Mutating a minibinder against bacterial ribosome-binding factor A

The target is bacterial ribosome-binding factor A: MANTLRVEKITAEILRALSEILRTEVHDLRVAEHFGSITRVDLTRDLRHATVYISVFGDQESQKAFMDGLASARGFIRSELGRRVRLRHIPDLHFKLDLSLEKGAQVISLIENLRSQGQL

The starting binder is an 88-residue helical minibinder: SIVREKMQETLDEFEKLIKKAENPVAFEVLLEPIRIAFRSGKVPQKYLVKGIGTLAAMMLQEEPQLVTLELLRYIAELMDAHEEAERQ

Structure prediction before any mutation:
């Protein structure tokens, strides 16, 4: 198993590469005509599995379309990842919709609290 | 429009702060798609505002020192402008 610093470095490289691949190489219209981004990648310590969390700018239909397009292109995306990042084994990719809408709620709450204190 | 002006100002402030981050890539991969979606004109403003909230929340979670009062003021003004536009 890789140590923590190695995993973090590989994860950052994977995040950067996948973001570029999604933007420039995936031509499935369900992906290309929608707007999405990778919010996080969780790589297993054995480097065999990467969970890729996706945020999509749009309604549930846009989210479903984008995720369906990613699932259809998974093999292509994994192959492209292997060309861009030097890894002994290219991890299997597992795309998940990022459902953490509460992340924005924390910021809204912070703003409201600061306003109530007269600081905004 | 006022919302577009506030969005541009907010995105610029994020870019400035992300250059100071310990891990700028983690934030750049979110900022760039938001900026592209903004420039496209094809994404309803409510989803761009949600994207701003998500980026700020990630920043607060991962590198809270980057979430300054100035950044929060930009976000608050953007949200106010968006809410006003929705009422019209």
């Amino acid at each position: 198993m890789a140590n923590t610093l190695r995993v973090e470095k590989i994860t950052a490289e994977i995040l950067r590469a996948l973001s570029e691949i999604l933007r420039t190489e995936v031509h499935d219209l369900r992906v290309a005509e929608h707007f999405g981004s990778i919010t996080r990648v969780d790589l297993t310590r054995d480097l065999r599995h990467a969970t890729v969390y996706i945020s999509v700018f749009g309604d549930q239909e846009s989210q479903k379309a984008f995720m369906d397009g990613l699932a259809s292109a998974r093999g292509f995306i994994r192959s492209e990842l292997g060309r861009r990042v030097r890894l002994r084994h290219i991890p299997d990719l597992h795309f998940k919709l990022d459902l953490s809408l509460e992340k924005g709620a924390q910021v809204i709450s912070l703003i409201e609290n600061l306003r109530s204190q007269g600081q905004l | 429009s006022i919302v577009r002006e506030k969005m541009q100002e907010t995105l610029d402030e994020f870019e400035k702060l992300i250059k100071k981050a310990e891990n700028p890539v983690a934030f750049e991969v979110l900022l760039e798609p938001i900026r592209i979606a903004f420039r496209s004109g094809k994404v309803p403003q409510k989803y761009l505002v949600k994207g701003i909230g998500t980026l700020a929340a990630m920043m607060l979670q991962e590198e809270p020192q980057l979430v300054t009062l100035e950044l929060l003021r930009y976000i608050a003004e953007l949200m106010d402008a968006h809410e006003e536009a929705e009422r019209q």

The starting design covers two regions of the target. Binder helix 2 runs past target L15, R16, S19 and R23 and reaches F35 and S37 at the edge of a sheet, where Y47 from binder helix 3 rests on target F57 and G58. The rest of helix 3, together with helix 4, holds the target's C-terminal stretch, from K103 into a helix bearing V107, I108, L110, I111, L114 and R115. All structures and effects on binding here are computed predictions, not measurements. Each variant is built on, and compared with, the best design so far, which I call the baseline.

In the Y47I/A57L variant, predicted recognition of the target is much poorer. Binder Y47 had lain on target F57 and G58, and binder A57 against target K103. The variant has no reliable docked structure, so I cannot say whether the lost ring or the added bulk is responsible.

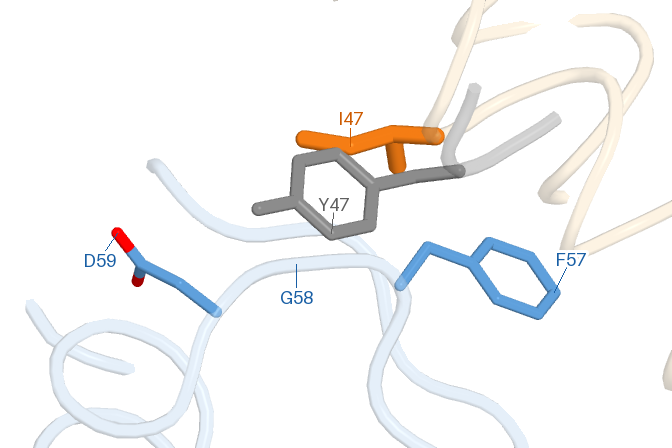
Y47I beside target F57, G58 and D59, with the old side chain in gray, the new one in orange and target residues in blue. Each close-up shows one of several predicted models, with close polar atoms joined by dashes; a bond that most other predictions lack is treated as absent in the text.

Carrying A57Q, the modelled complex appears far less stable than the baseline. The alanine's methyl group against target K103 gives way to a longer, polar side chain, and again no dependable binding mode emerges. In these surroundings the glutamine may lack room or hydrogen-bond partners.

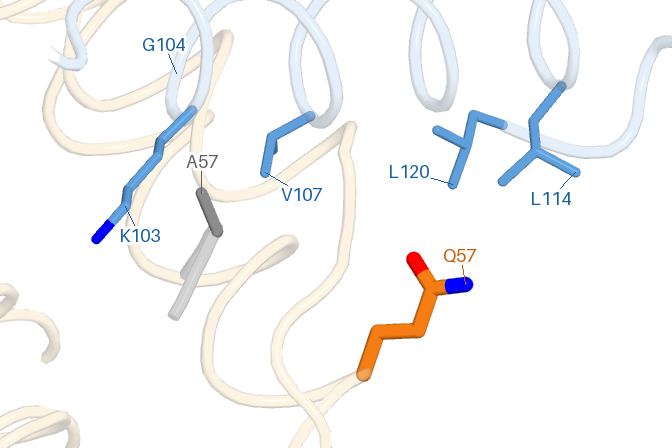
A57Q laid onto the earlier design's pose, with target K103, G104, V107, L114 and L120.

The binder bearing G53T is predicted to stick to the target about as well as the baseline. The glycine only grazes target K103, G104 and V107, and threonine is similarly loose against G104, V107 and I108. Binder I36 picks up target F35, to no evident benefit. There seems to be space here that threonine does little to use, and the glycine stays.

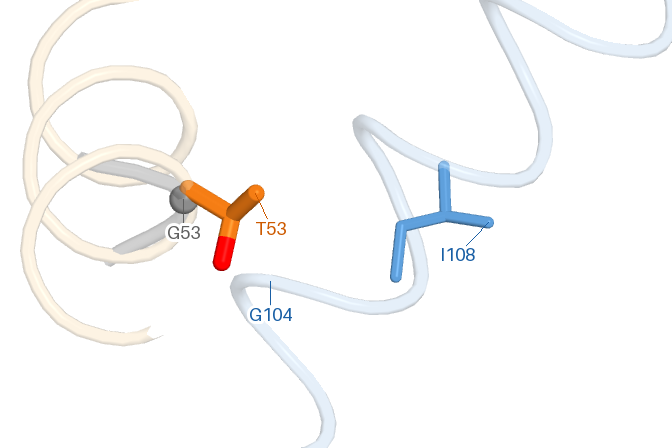
G53T with target G104 and I108.

With A57D introduced, the computed affinity falls sharply. One might expect aspartate to pair with target K103, which the alanine touches, but the binder cannot be placed with confidence. Burying a short carboxylate probably costs more than the neighbouring lysine can repay.

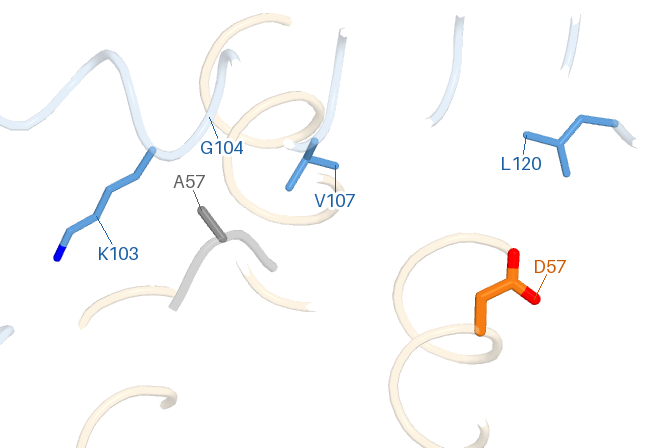
A57D laid onto the earlier design's pose, with target K103, G104, V107 and L120.

The Y47H/A76F change is predicted to hurt binding badly. It puts a smaller, more polar ring where the tyrosine met target F57 and G58, and a large ring where binder A76 sat against target I111. Crowding at I111 is plausible, but with two mutations and no trustworthy structure that remains a guess.

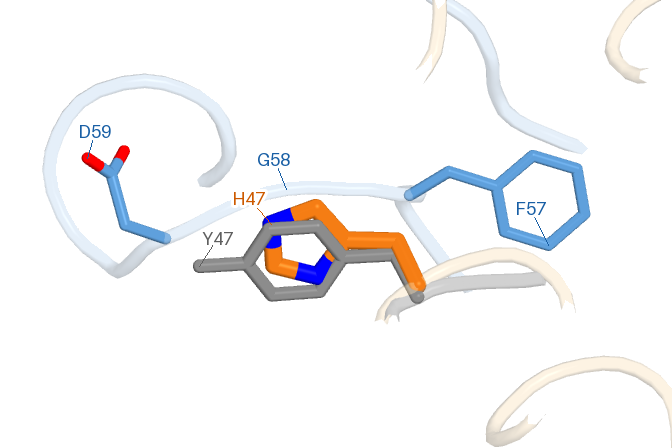
Y47H with target F57, G58 and D59.

For the binder carrying K50E/A57Q, the predicted association is favored over the baseline. Binder K50 had no consistent contact, whereas E50 lies against target K103 and forms a salt bridge with it. Q57 now packs along target L101, G104 and Q106 and hydrogen-bonds to the Q106 backbone, while binder L30 gains target F57. A57Q alone did very badly, so K50E is what changes its fortunes. Perhaps the glutamate draws K103 aside and lets the loop settle around the glutamine, though without K50E alone we cannot tell how much Q57 adds. Both mutations enter the baseline.

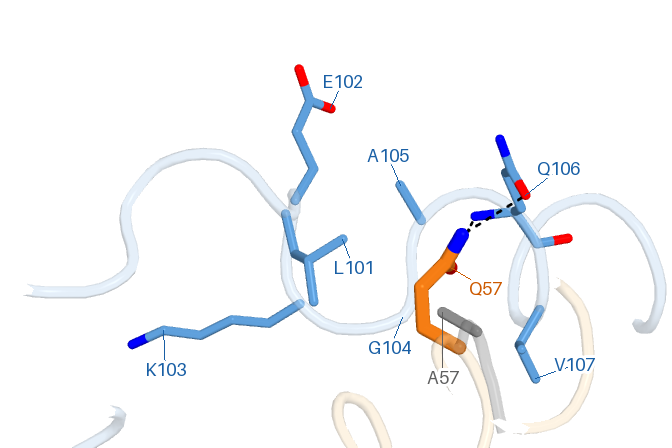
A57Q with the target segment from L101 to V107.

In the L72W variant, modelled recognition is far weaker. Binder L72 fits against L110 and I111 on the hydrophobic face of the target's C-terminal helix, and with tryptophan there is no convincing complex. The indole is presumably too large for the space between the helices.

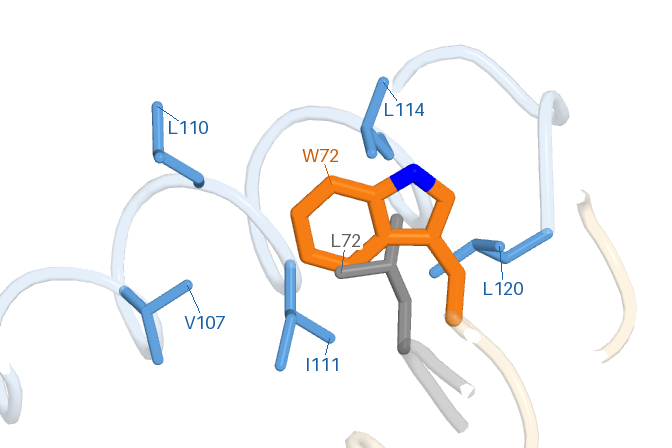
L72W with target V107, L110, I111, L114 and L120.

Carrying L72N, the predicted complex also appears much less stable than the baseline, and its geometry is uncertain. Asparagine is close to leucine in shape but offers an amide to target L110 and I111, whose side chains cannot hydrogen-bond. Taken with the tryptophan, this suggests that both size and hydrophobicity matter.

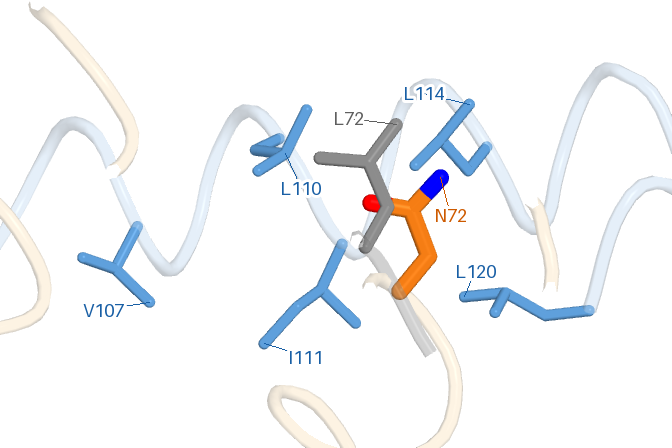
L72N with target V107, L110, I111, L114 and L120.

The binder bearing M58N is expected to hold the target less well than the baseline. Methionine packs against target T39 and L101, which the shorter asparagine hardly reaches, and binder L30 loses target F57. A long, flexible, nonpolar chain seems suited to spanning the gap between the target's strand and loop.

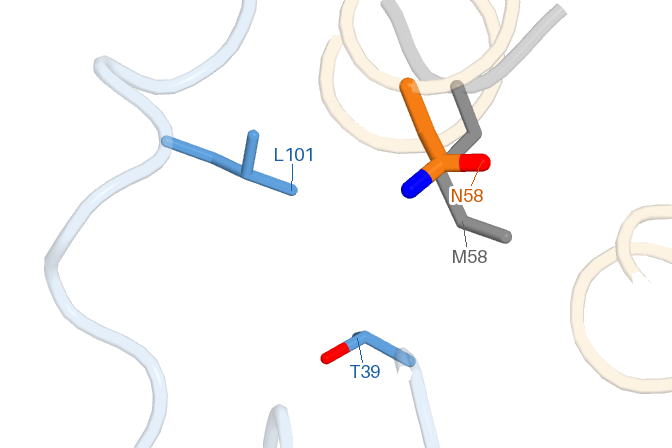
M58N with target T39 and L101.

With A56Y/R73L introduced, predicted affinity drops steeply. Binder A56 had sat against target V107, and binder R73 had hydrogen-bonded to the backbone of target Q119 while lying on L120. Tyrosine may not fit, and a leucine side chain cannot make that bond. No reliable structure results, and either mutation could be the cause.

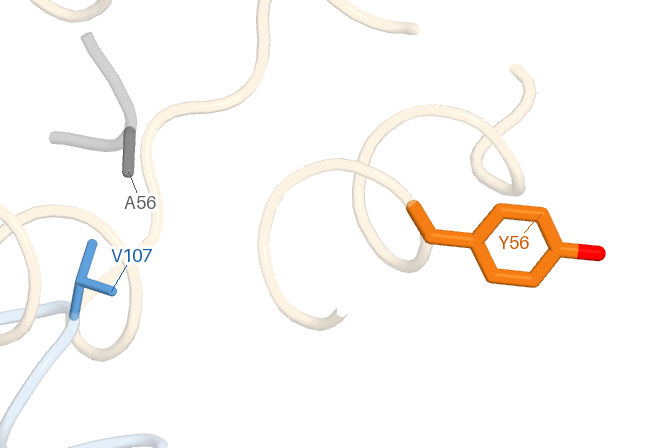
A56Y laid onto the earlier design's pose, with target V107.

The Q61L/L72A change is strongly detrimental to computed binding. At binder position 61, leucine brushes target L101 and Q106 just as lightly as glutamine did. A72, however, gives up the leucine's packing on target L110 and I111 and only skims I111, L114 and L120. Binder E50 also loses its packing on target K103. The contacts point to a hollow left at position 72, although this pair does not isolate it.

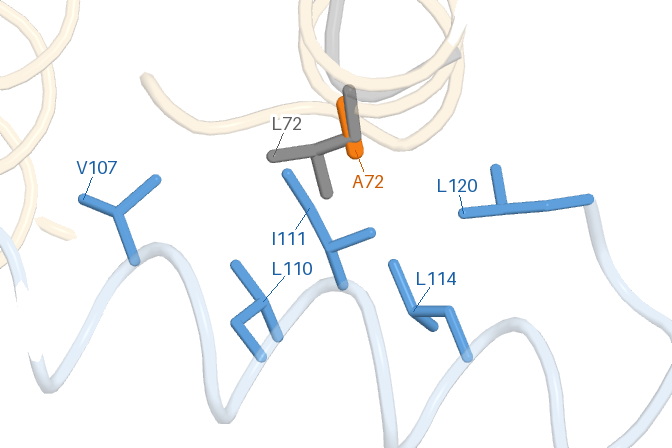
L72A with target V107, L110, I111, L114 and L120.

For the binder carrying V25T/Y47N, modelled association is more favorable than for the baseline. Binder V25 simply packed on target R16. Threonine has much the same shape, adds a hydrogen bond to R16, and also contacts target A12 and L15. N47 keeps target F57 while letting go of G58, and binder V29 gains target I38. The hydroxyl is an attractive explanation, but the credit belongs to the pair, and both are carried forward.

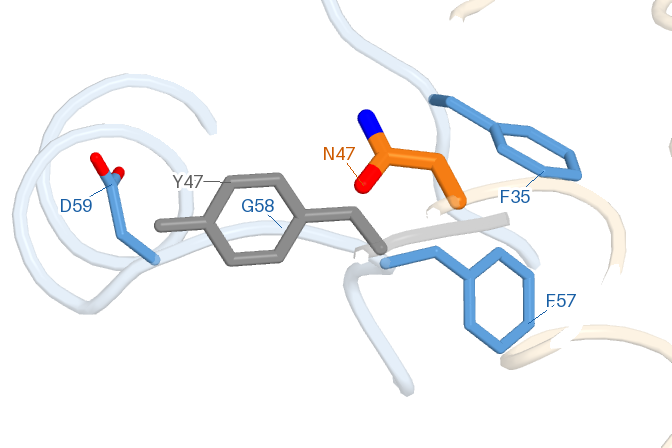
Y47N with target F35, F57, G58 and D59.

In the N47I/L60W variant, predicted recognition is essentially intact. I47 touches target F35 as well as F57, and W60 packs on target V107 and L110, where the leucine had only glancing contact with Q106 and V107. Meanwhile binder P33 loses target S37, and binder V43 and L48 both lose F35. Gains and losses may cancel, and the baseline is unchanged. Isoleucine at 47 is evidently tolerable here, unlike in the earlier combination with A57L.

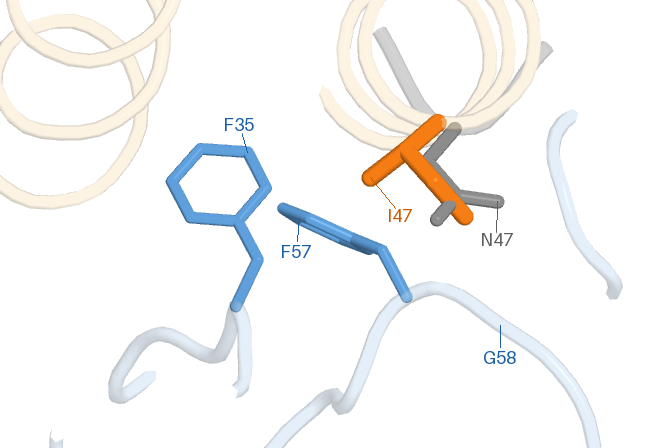
N47I with target F35, F57 and G58.

Carrying G53L, the computed complex appears far more stable than the baseline. Where glycine hardly met the target, leucine packs on I108. Its neighbours engage too: binder L60 now packs on target Q106 and L110, and binder Q61 hydrogen-bonds to the backbone of target S100. I infer that leucine fills space that threonine, tried in an earlier background, was too short to fill, and it may also steady helix 3. This variant becomes the baseline.

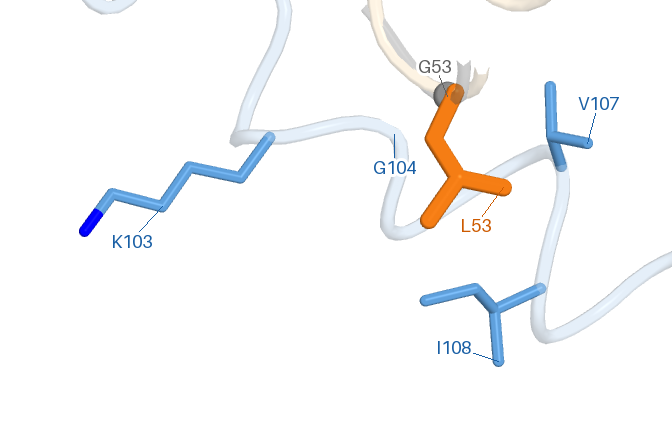
G53L with target K103, G104, V107 and I108.

The binder bearing V29L/N47Y is predicted to grip the target much less well than the baseline. Binder V29 nestles among target L15, R16, S19 and I38, and leucine retains only L15 and S19, along with the backbone hydrogen bond to S37. Y47 regains target G58 but lacks the hydrogen bond that N47 makes to the F57 backbone in this baseline. Binder T25, P33 and I36 lose their packing on target L15, S37 and R23, respectively. This looks like a larger residue levering helix 2 away, though the tyrosine may contribute.

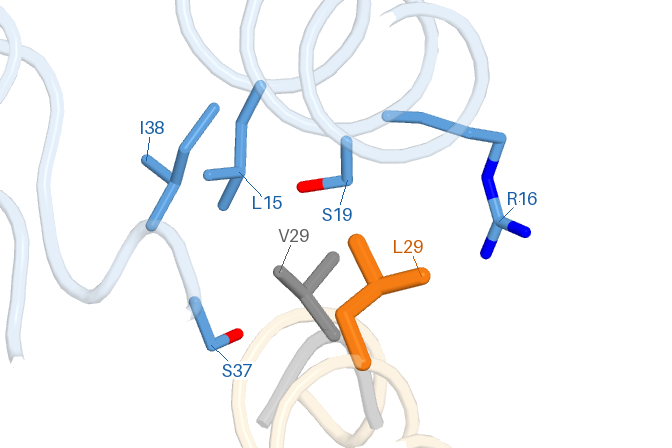
V29L with target L15, R16, S19, S37 and I38.

With E28P introduced, the expected affinity falls a long way. Neither residue makes a lasting contact with the target, yet binder T25 loses its packing on target L15 and R16 and its hydrogen bond to R16. Proline has no backbone NH to donate, so it probably distorts the turn of helix 2 that positions T25.

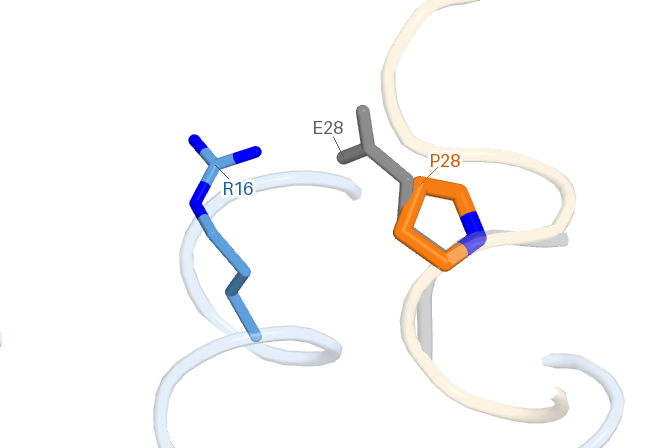
E28P with target R16.

The best design overall carries V25T/Y47N/K50E/G53L/A57Q, with a confidently modelled interface and predicted binding far better than at the start. Its sequence is: SIVREKMQETLDEFEKLIKKAENPTAFEVLLEPIRIAFRSGKVPQKNLVEGILTLAQMMLQEEPQLVTLELLRYIAELMDAHEEAERQ

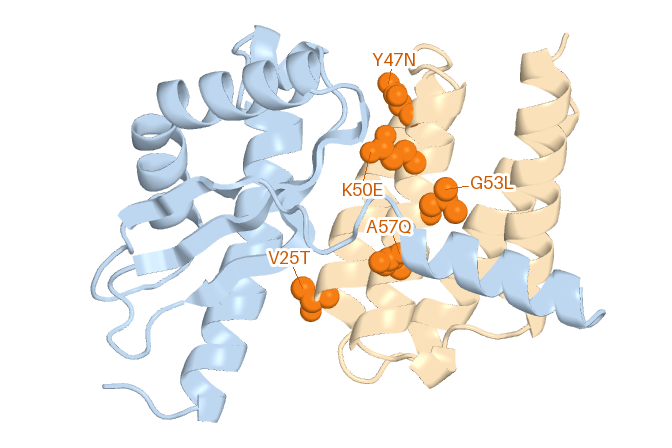
The final complex, with the target in pale blue, the binder in pale orange and side chains that differ from the start as orange spheres.

The predictions favor a binder that meets the target's C-terminal helix with well-fitted aliphatic side chains. Leucine at 53 against target I108 is the clearest single gain, and leucine at 72 against L110 and I111 outperforms every variant replacing it. Binder A56, L60, I75, A76 and M79 complete this surface, with R73 and D80 making polar contacts to target Q119 and R115. Along the target loop, the preferred arrangement is an acidic E50 near K103 together with Q57, whose amide bonds to exposed backbone, and a long nonpolar M58 reaching T39 and L101. On the other side, the predictions favor compact residues: T25 at target R16, V29 between L15 and I38, and N47 at the F57 backbone, with hydrophobic cover for F35.

They disfavor a bulky or polar residue at 72, a short polar one at 58, proline at 28, and glutamine or aspartate at 57 while lysine remains at 50. Larger residues at 29, 56 and 76 also look risky, although each was tried only alongside another mutation.